Tuning a nanobody against a ParE-like toxin

The target is a ParE-like toxin from a type II ParDE toxin-antitoxin system of the Pasteurellaceae, and the sequence used here may be just one domain of the protein.

Target sequence: MIKVLVSPKVIKLINDYAIQLSKFSGYSETGLNFKKQCFQKIESLILFPERCRQYTNYTDFRELIVGDFLILYRYEEKSKTVYVANMKNAKQKNYKN

Starting nanobody: QVQLVESGGGSVQAGGSLRLSCAASGSLFGVVFLGWFRQAPGKEREGVAALTWDGRDRYYADSVKGRFTVSLDNAKNTVYLQMNSLKPEDTALYYCAAMRPLSQNPYARKFEFYWGQGTQVTVSA

Modelled complex:
């Protein structure tokens, strides 16, 4: 059985981005739907932990795409564990690793 | 309890097609994914395709992407797997699965799986 561990940093980022999206749209449903999509896609990694392409800056991490955002995770095959470690806006300039 | 019954397996030559069905019954409350896994001899069970219960998102293993299509008939509570361009390496026992959250801990996600009995798919060269 694959386990999924989500870092507190990612939980906070999902919530912060959801708030920003609702403020931009003017509708609270926008952020609520974004949070739902984030957790649903994270949960899909229990089914398909290696379906996402590798993140080019860190070869042991993979990119889970949710809208304009990337959720960065790694899969440890020996322990059957997915570690959801970071999140970023995919459109931000990536000038520092 | 969720009950899952697969059908549609069989033997086919490489390049052929099969359509698997999975009828879901019982209490489906809280199920978030329905999908298909497979297990070939000497290998671990692996995910093949799944969709969200609301039908909005679909997921595929890289090895089947572009060849297999998962779909849901909400009226019949039936999940289908259309398998095209079959290869000998697709030979396996195919299982229908339903996934329901077991805990509400956002930091450690745990899920309960419900499995069918499986249906054999054999692809000859």
């Amino acid at each position: 059985m694959i386990k999924v561990l989500v870092s507190p940093k990612v939980i906070k980022l999902i919530n912060d981005y959801a708030i920003q999206l609702s403020k931009f749209s003017g509708y609270s449903e926008t952020g609520l739907n974004f949070k739902k999509q984030c957790f649903q896609k994270i949960e899909s990694l229990i089914l398909f932990p290696e379906r996402c392409r590798q993140y080019t800056n860190y070869t042991d991490f993979r990119e889970l795409i949710v809208g304009d955002f990337l959720i960065l995770y790694r899969y440890e095959e020996k322990s059957k564990t997915v570690y959801v470690a970071n999140m970023k806006n995919a459109k931000q300039k990536n000038y520092k690793n | 309890q969720v009950q899952l019954v697969e059908s549609g397996g069989g033997s086919v030559q490489a390049g052929g097609s099969l359509r698997l069905s999975c009828a879901a019954s019982g209490s489906l409350f809280g199920v978030v994914f329905l999908g298909w896994f497979r297990q070939a001899p000497g290998k671990e069970r692996e995910g093949v395709a799944a969709l969200t219960w609301d039908g909005r998102d679909r997921y595929y293993a890289d090895s089947v992407k572009g060849r297999f299509t998962v779909s849901l008939d909400n009226a019949k509570n039936t999940v289908y797997l259309q398998m095209n361009s079959l290869k000998p390496e697709d030979t396996a026992l195919y299982y229908c699965a339903a996934m329901r959250p077991l805990s509400q801990n956002p930091y450690a996600r745990k899920f309960e799986f419900y499995w069918g009995q499986g249906t054999q798919v054999t692809v000859s060269a």

The site of interest takes in the target's N-terminal strand (K3 to V6), nearby I11, the helical stretch from F39 to L47, and the loop residues F48 and R51. Numbering runs sequentially along each chain rather than following an antibody scheme.

All structures and binding outcomes here were computed, not measured. Each candidate was built on the baseline, the best design up to that point, and compared with it. The starting nanobody could not be placed on the toxin with confidence.

1. The first candidate changed R to E at position 109, in the binder's CDR3. Predicted binding was weaker. The change reversed a charge, but neither version had a dependable pose, so no particular contact could be blamed. R109 stayed.

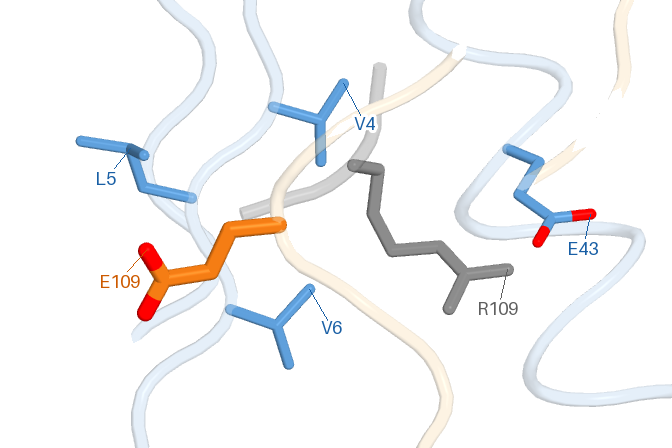
R to E at position 109 with target V4, L5, V6 and E43; in the close-ups the old side chain is gray, the new one orange and the target's residues blue. Here and below, any dashes link polar atoms that lie close in one sampled model; some don't hold up in repeat predictions, and the text doesn't count them.

2. Changing Y to G at position 107, also in CDR3, left the ranking about the same. Glycine removed a large ring and allowed the backbone more freedom, yet the placement remained uncertain. The baseline was kept.

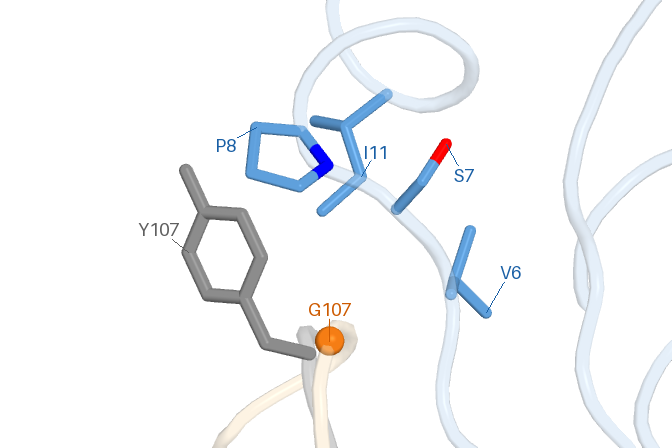
Y to G at position 107, with target V6, S7, P8 and I11.

3. Further along CDR3 came F to M at position 113. The modelled interface was essentially unchanged. Trading an aromatic ring for a flexible hydrophobic chain did not settle the binder onto the toxin, and F113 remained.

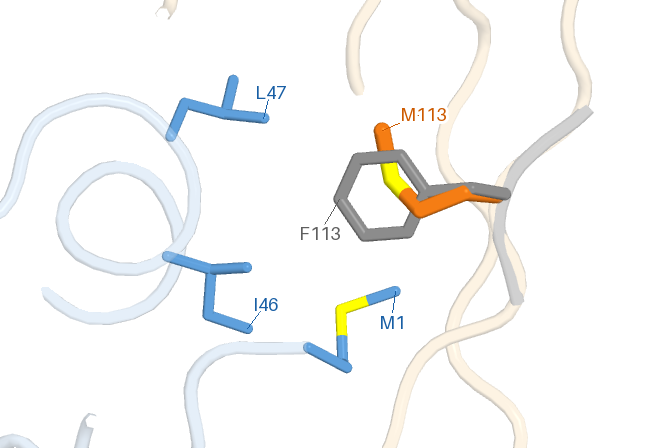
F to M at position 113, with target M1, I46 and L47.

4. In CDR2, Y to D at position 59 was expected to reduce affinity. A broad aromatic side chain had become a short, charged one, though without a trustworthy pose there were no contacts to explain the cost. The change was dropped.

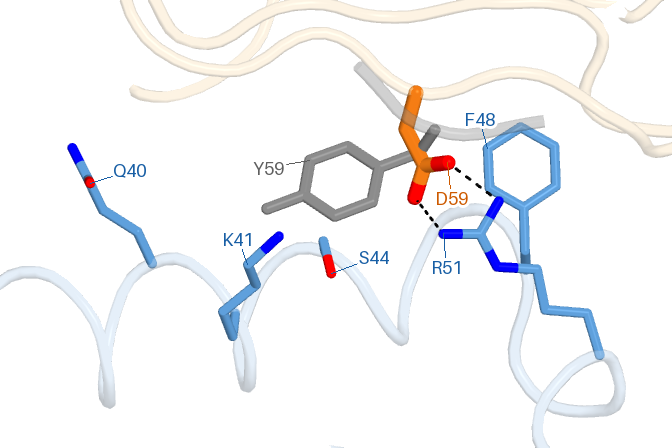
Y to D at position 59, with target Q40, K41, S44, F48 and R51.

5. This candidate paired F to G at position 33, in CDR1, with Y to F at position 59. It ranked lower and was set aside. One change removed a whole side chain and the other only a hydroxyl, but the binding geometry was still unresolved and this comparison could not separate them.

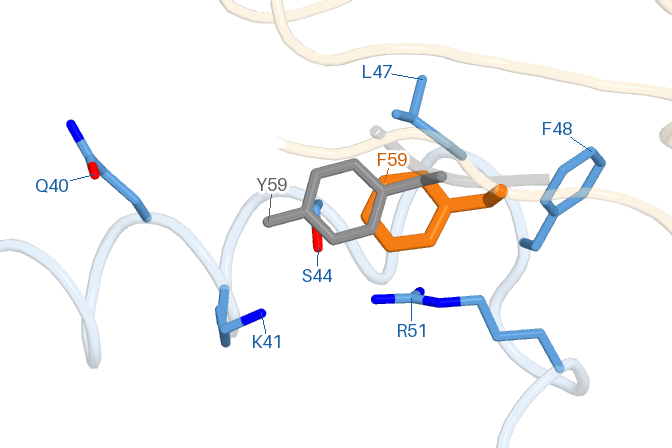
Y to F at position 59, with target Q40, S44, L47, F48 and R51.

6. On its own, Y to F at position 59 made no real difference to predicted binding, and the pose stayed uncertain. The hydroxyl appeared dispensable at this stage, which pointed to the loss of F33 as the likelier problem in candidate 5. The baseline kept its tyrosine.

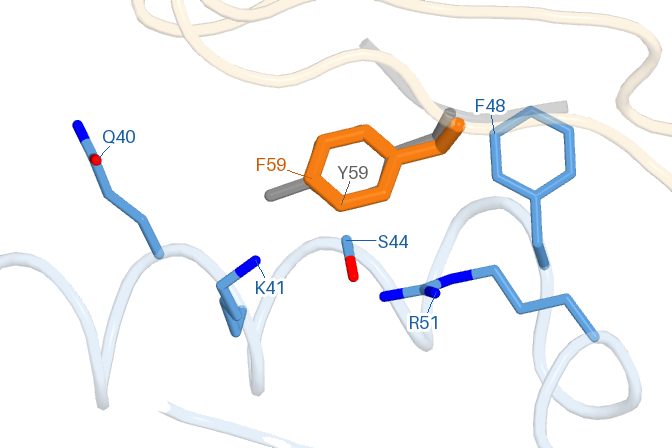
Y to F at position 59, with target Q40, K41, S44, F48 and R51.

7. Next, F to A at position 33 was combined with A to V at position 50, in CDR2. The pair was predicted to weaken binding and was discarded. No reliable pose emerged. Removing the F33 ring had again accompanied a decline, although the valine could also have contributed.

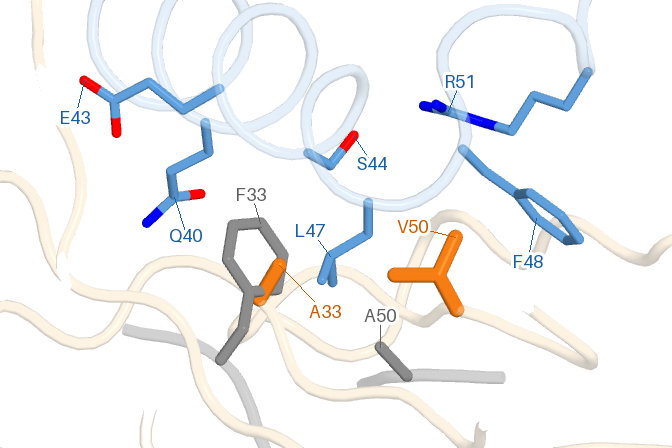
F to A at position 33 and A to V at position 50, with target Q40, E43, S44, L47 and F48.

8. Two adjacent CDR3 changes came together: Y to A at position 107 and A to V at position 108. The modelled interface improved, and this became the baseline. For the first time the binder had a well-defined pose. A107 formed a backbone-to-backbone hydrogen bond with target V6, while V108 rested against target L5.

This suggested that CDR3 was pairing with the toxin's strand, an arrangement that suits a β-branched residue like valine. Glycine at 107 had not helped, so merely removing the tyrosine seemed insufficient, but neither new residue was tested alone.

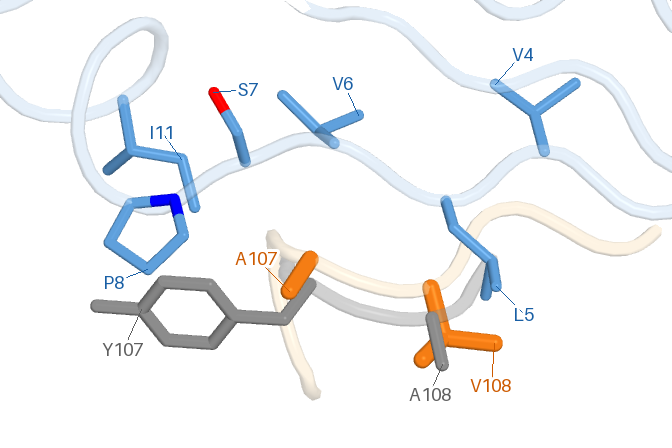
Y to A at position 107 and A to V at position 108, with target V4, L5, V6 and I11.

9. With K to Q at position 110, in CDR3, predicted binding was stronger. The lysine had only grazed target I46, whereas the glutamine lay against target K3. A neutral side chain plausibly made a better neighbour for that lysine than another positive charge.

There were costs elsewhere. Binder D57 lost its salt bridge to target K41, binder R109 came away from target V6 and F39, and binder R56 moved near the similarly charged K36 of the target. Q110 was carried forward.

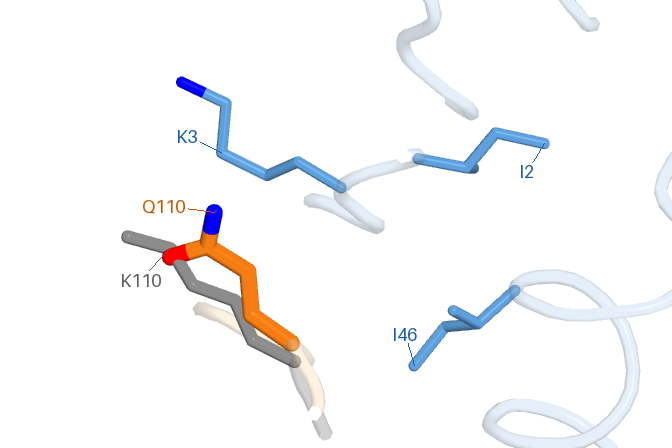
K to Q at position 110, with target I2, K3 and I46.

10. Combining Y to W at position 59 with F to L at position 113 made the modelled interface deteriorate sharply. In the baseline, Y59 had covered target S44, F48 and R51, and F113 had leaned on target M1 and L47. Now the binder could no longer be placed reliably. Tryptophan may have been too large, or leucine a poor substitute for the ring. Neither was kept.

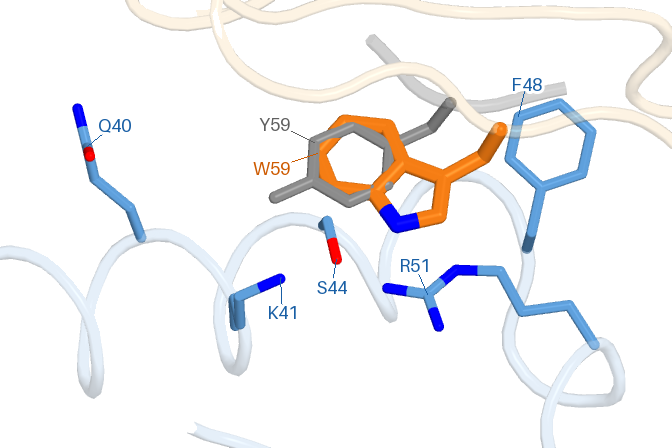
Y to W at position 59, with target Q40, K41, S44, F48 and R51.

11. Back in CDR1, F to K at position 33 was expected to reduce affinity greatly. The phenylalanine had sat against S44 on the target's helix, and with lysine the defined pose disappeared. Together with the glycine and alanine candidates, this suggested a need for a sizeable nonpolar side chain here. F33 stayed.

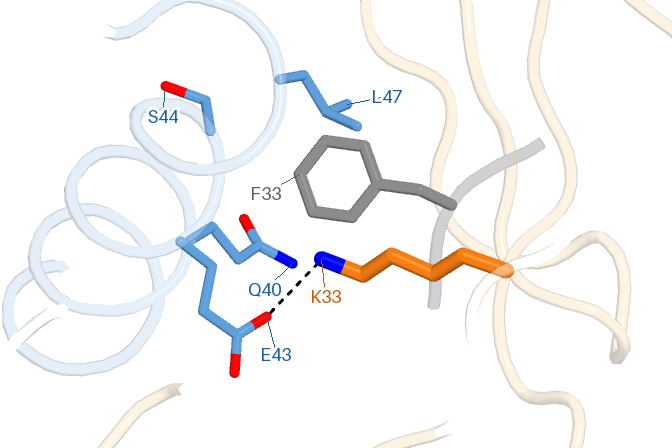
F to K at position 33, with target Q40, E43, S44 and L47.

12. The candidate with A to M at position 50 ranked lower. Alanine had made only glancing contact with target L47 and F48. Methionine pressed on S44 and L47, binder F33 reached target I46, and the unfavourable approach of R56 to target K36 was relieved. However, the binder's M99 and F111 both lost touch with L47. The longer side chain may have displaced its neighbours, and the baseline kept alanine.

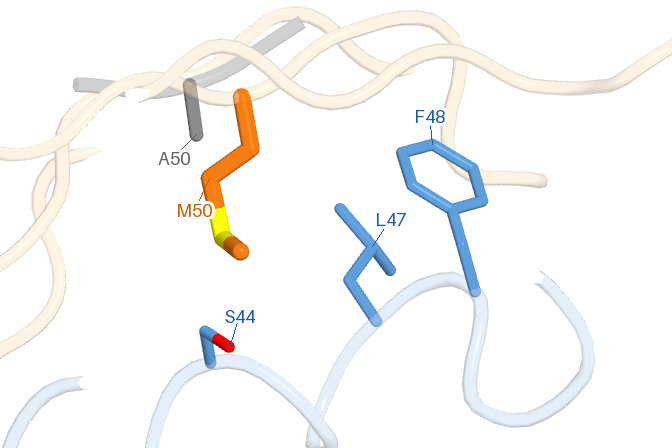
A to M at position 50, with target S44, L47 and F48.

13. Two CDR2 changes followed, T to K at position 52 and Y to D at position 59. Predicted binding was much weaker. T52 had just brushed target Q40, and Y59 had spanned S44, F48 and R51; with both replaced, no dependable pose remained. Aspartate could hardly cover the same surface and had already fared poorly in candidate 4, though the lysine's share was unknown. Both were rejected.

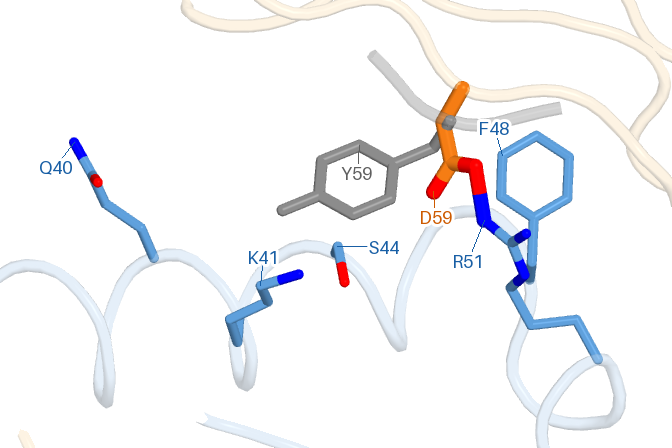
Y to D at position 59, with target Q40, K41, S44, F48 and R51.

14. In CDR3, F to L at position 111 was predicted to strengthen binding and gave a new baseline. Leucine touched the same target residues as phenylalanine had: E43, I46 and L47. The differences lay elsewhere. Binder F33 gained contact with target Q40, the D57 salt bridge to target K41 returned, R109 regained target F39, and R56 no longer sat near target K36. The smaller side chain perhaps let the binder settle more comfortably against the helix.

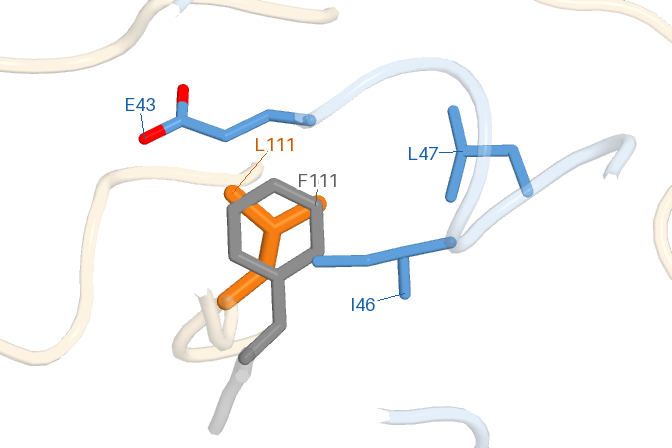
F to L at position 111, with target E43, I46 and L47.

15. When the change was R to N at position 109, the modelled interface deteriorated. Arginine had made a backbone hydrogen bond with target V4, packed against V4, F39 and E43, and formed a salt bridge with E43. Asparagine kept the V4 contacts and added a hydrogen bond to that residue's backbone, but lost F39 and E43.

Binder F33, D57 and P106 also lost their respective contacts with target Q40, K41 and I11. The added hydrogen bond apparently could not replace arginine's reach and charge, so R109 was retained.

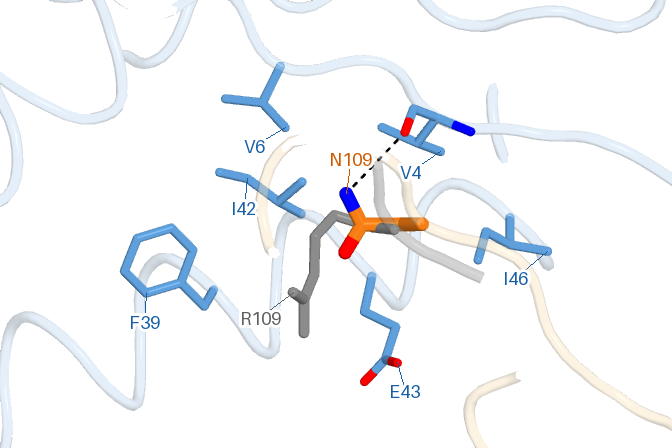
R to N at position 109, with target V4, V6, F39, E43 and I46.

16. At the same spot, R to A at position 109 also ranked lower. Alanine preserved the backbone hydrogen bond to target V4 and still touched V4 and E43, but the salt bridge and the F39 contact were gone. Since glutamate, asparagine and alanine all fell short, a long, positive side chain seemed the best match for E43. Arginine stayed.

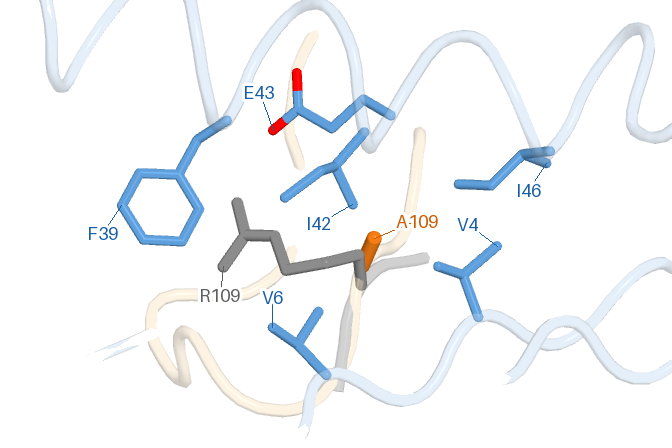
R to A at position 109, with target V4, V6, F39, E43 and I46.

17. This candidate made three changes in CDR1 and CDR2: F to Y at position 33, A to L at position 50 and T to R at position 52. Predicted binding was far weaker. F33 had lain across target Q40, E43, S44 and L47, while tyrosine packed only on E43 and hydrogen-bonded to the Q40 backbone. L50 turned light touches on target L47 and F48 into full contacts, and R52 did the same at Q40.

Binder F37 gained target L47 and V108 gained target K3, while R109 lost F39. Three larger side chains may have crowded the helix, but the contacts did not clearly explain so large a drop. None was kept.

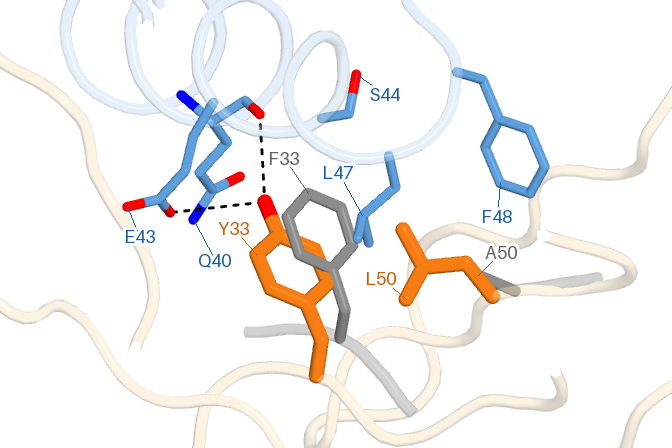
F to Y at position 33 and A to L at position 50, with target Q40, E43, S44, L47 and F48.

18. Another candidate combined A to N at position 50 and W to R at position 53, both in CDR2, with F to Y at position 113. The set was expected to enhance affinity and was adopted. N50 packed against target L47, which alanine had only skimmed. Position 53 had no consistent target contact before or after. Y113 gave up the phenylalanine's contacts with target M1 and L47 and merely grazed I46.

Binder M99 and L111 also lost L47, and R109 lost target F39. These contacts did not account for the gain, and no single change could take the credit.

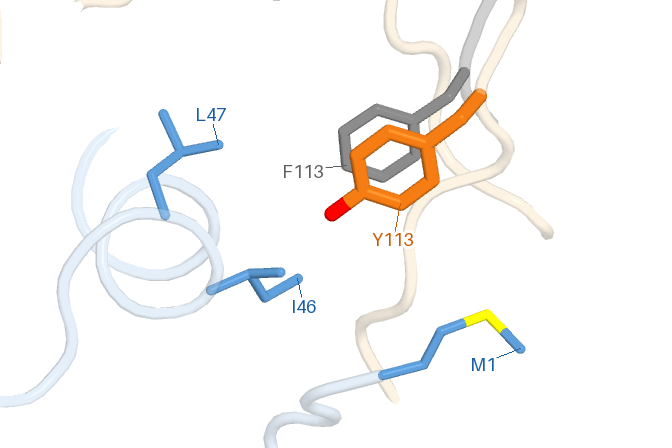
F to Y at position 113, with target M1, I46 and L47.

Candidate 18 was the best design overall, ranking far higher than the start and with a confidently modelled interface. It carried N50, R53, A107, V108, Q110, L111 and Y113 in place of the original residues.

Final nanobody: QVQLVESGGGSVQAGGSLRLSCAASGSLFGVVFLGWFRQAPGKEREGVANLTRDGRDRYYADSVKGRFTVSLDNAKNTVYLQMNSLKPEDTALYYCAAMRPLSQNPAVRQLEYYWGQGTQVTVSA

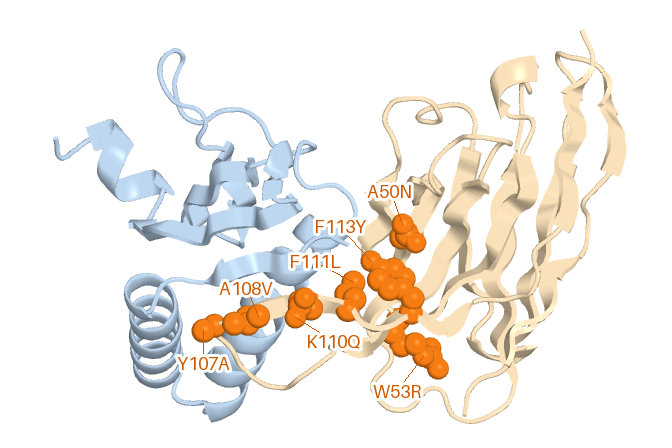
The whole final complex, with the target pale blue, the binder pale orange and the side chains that differ from the start shown as orange spheres.

Against this toxin, the predictions favored a CDR3 that runs along the N-terminal strand, with backbone hydrogen bonds from binder A107 to target V6 and from R109 to V4. The preferred side chains were a small one at 107 paired with valine at 108 against target L5, arginine at 109 for the salt bridge to E43, neutral glutamine at 110 beside K3, and leucine rather than phenylalanine at 111 against I46. Binder P106, never varied, rested on target I11 and F39.

Along the helix and following loop, the predictions favored phenylalanine at binder position 33, across target Q40, E43, S44 and L47, and a tyrosine-sized ring at 59, over S44, F48 and R51. Modest side chains fitted between them, with N50 on target L47 and T52 on Q40. The untested D57 and framework A61 added a salt bridge to target K41 and packing on F48. The separate value of N50, R53 and Y113 remained unknown.

The predictions argued against lysine at 33, aspartate at 59, methionine at 50 and the loss of arginine at 109. Shrinking 33, enlarging 59, and placing long positive side chains at 52 also looked risky, though those changes were only tried in combinations.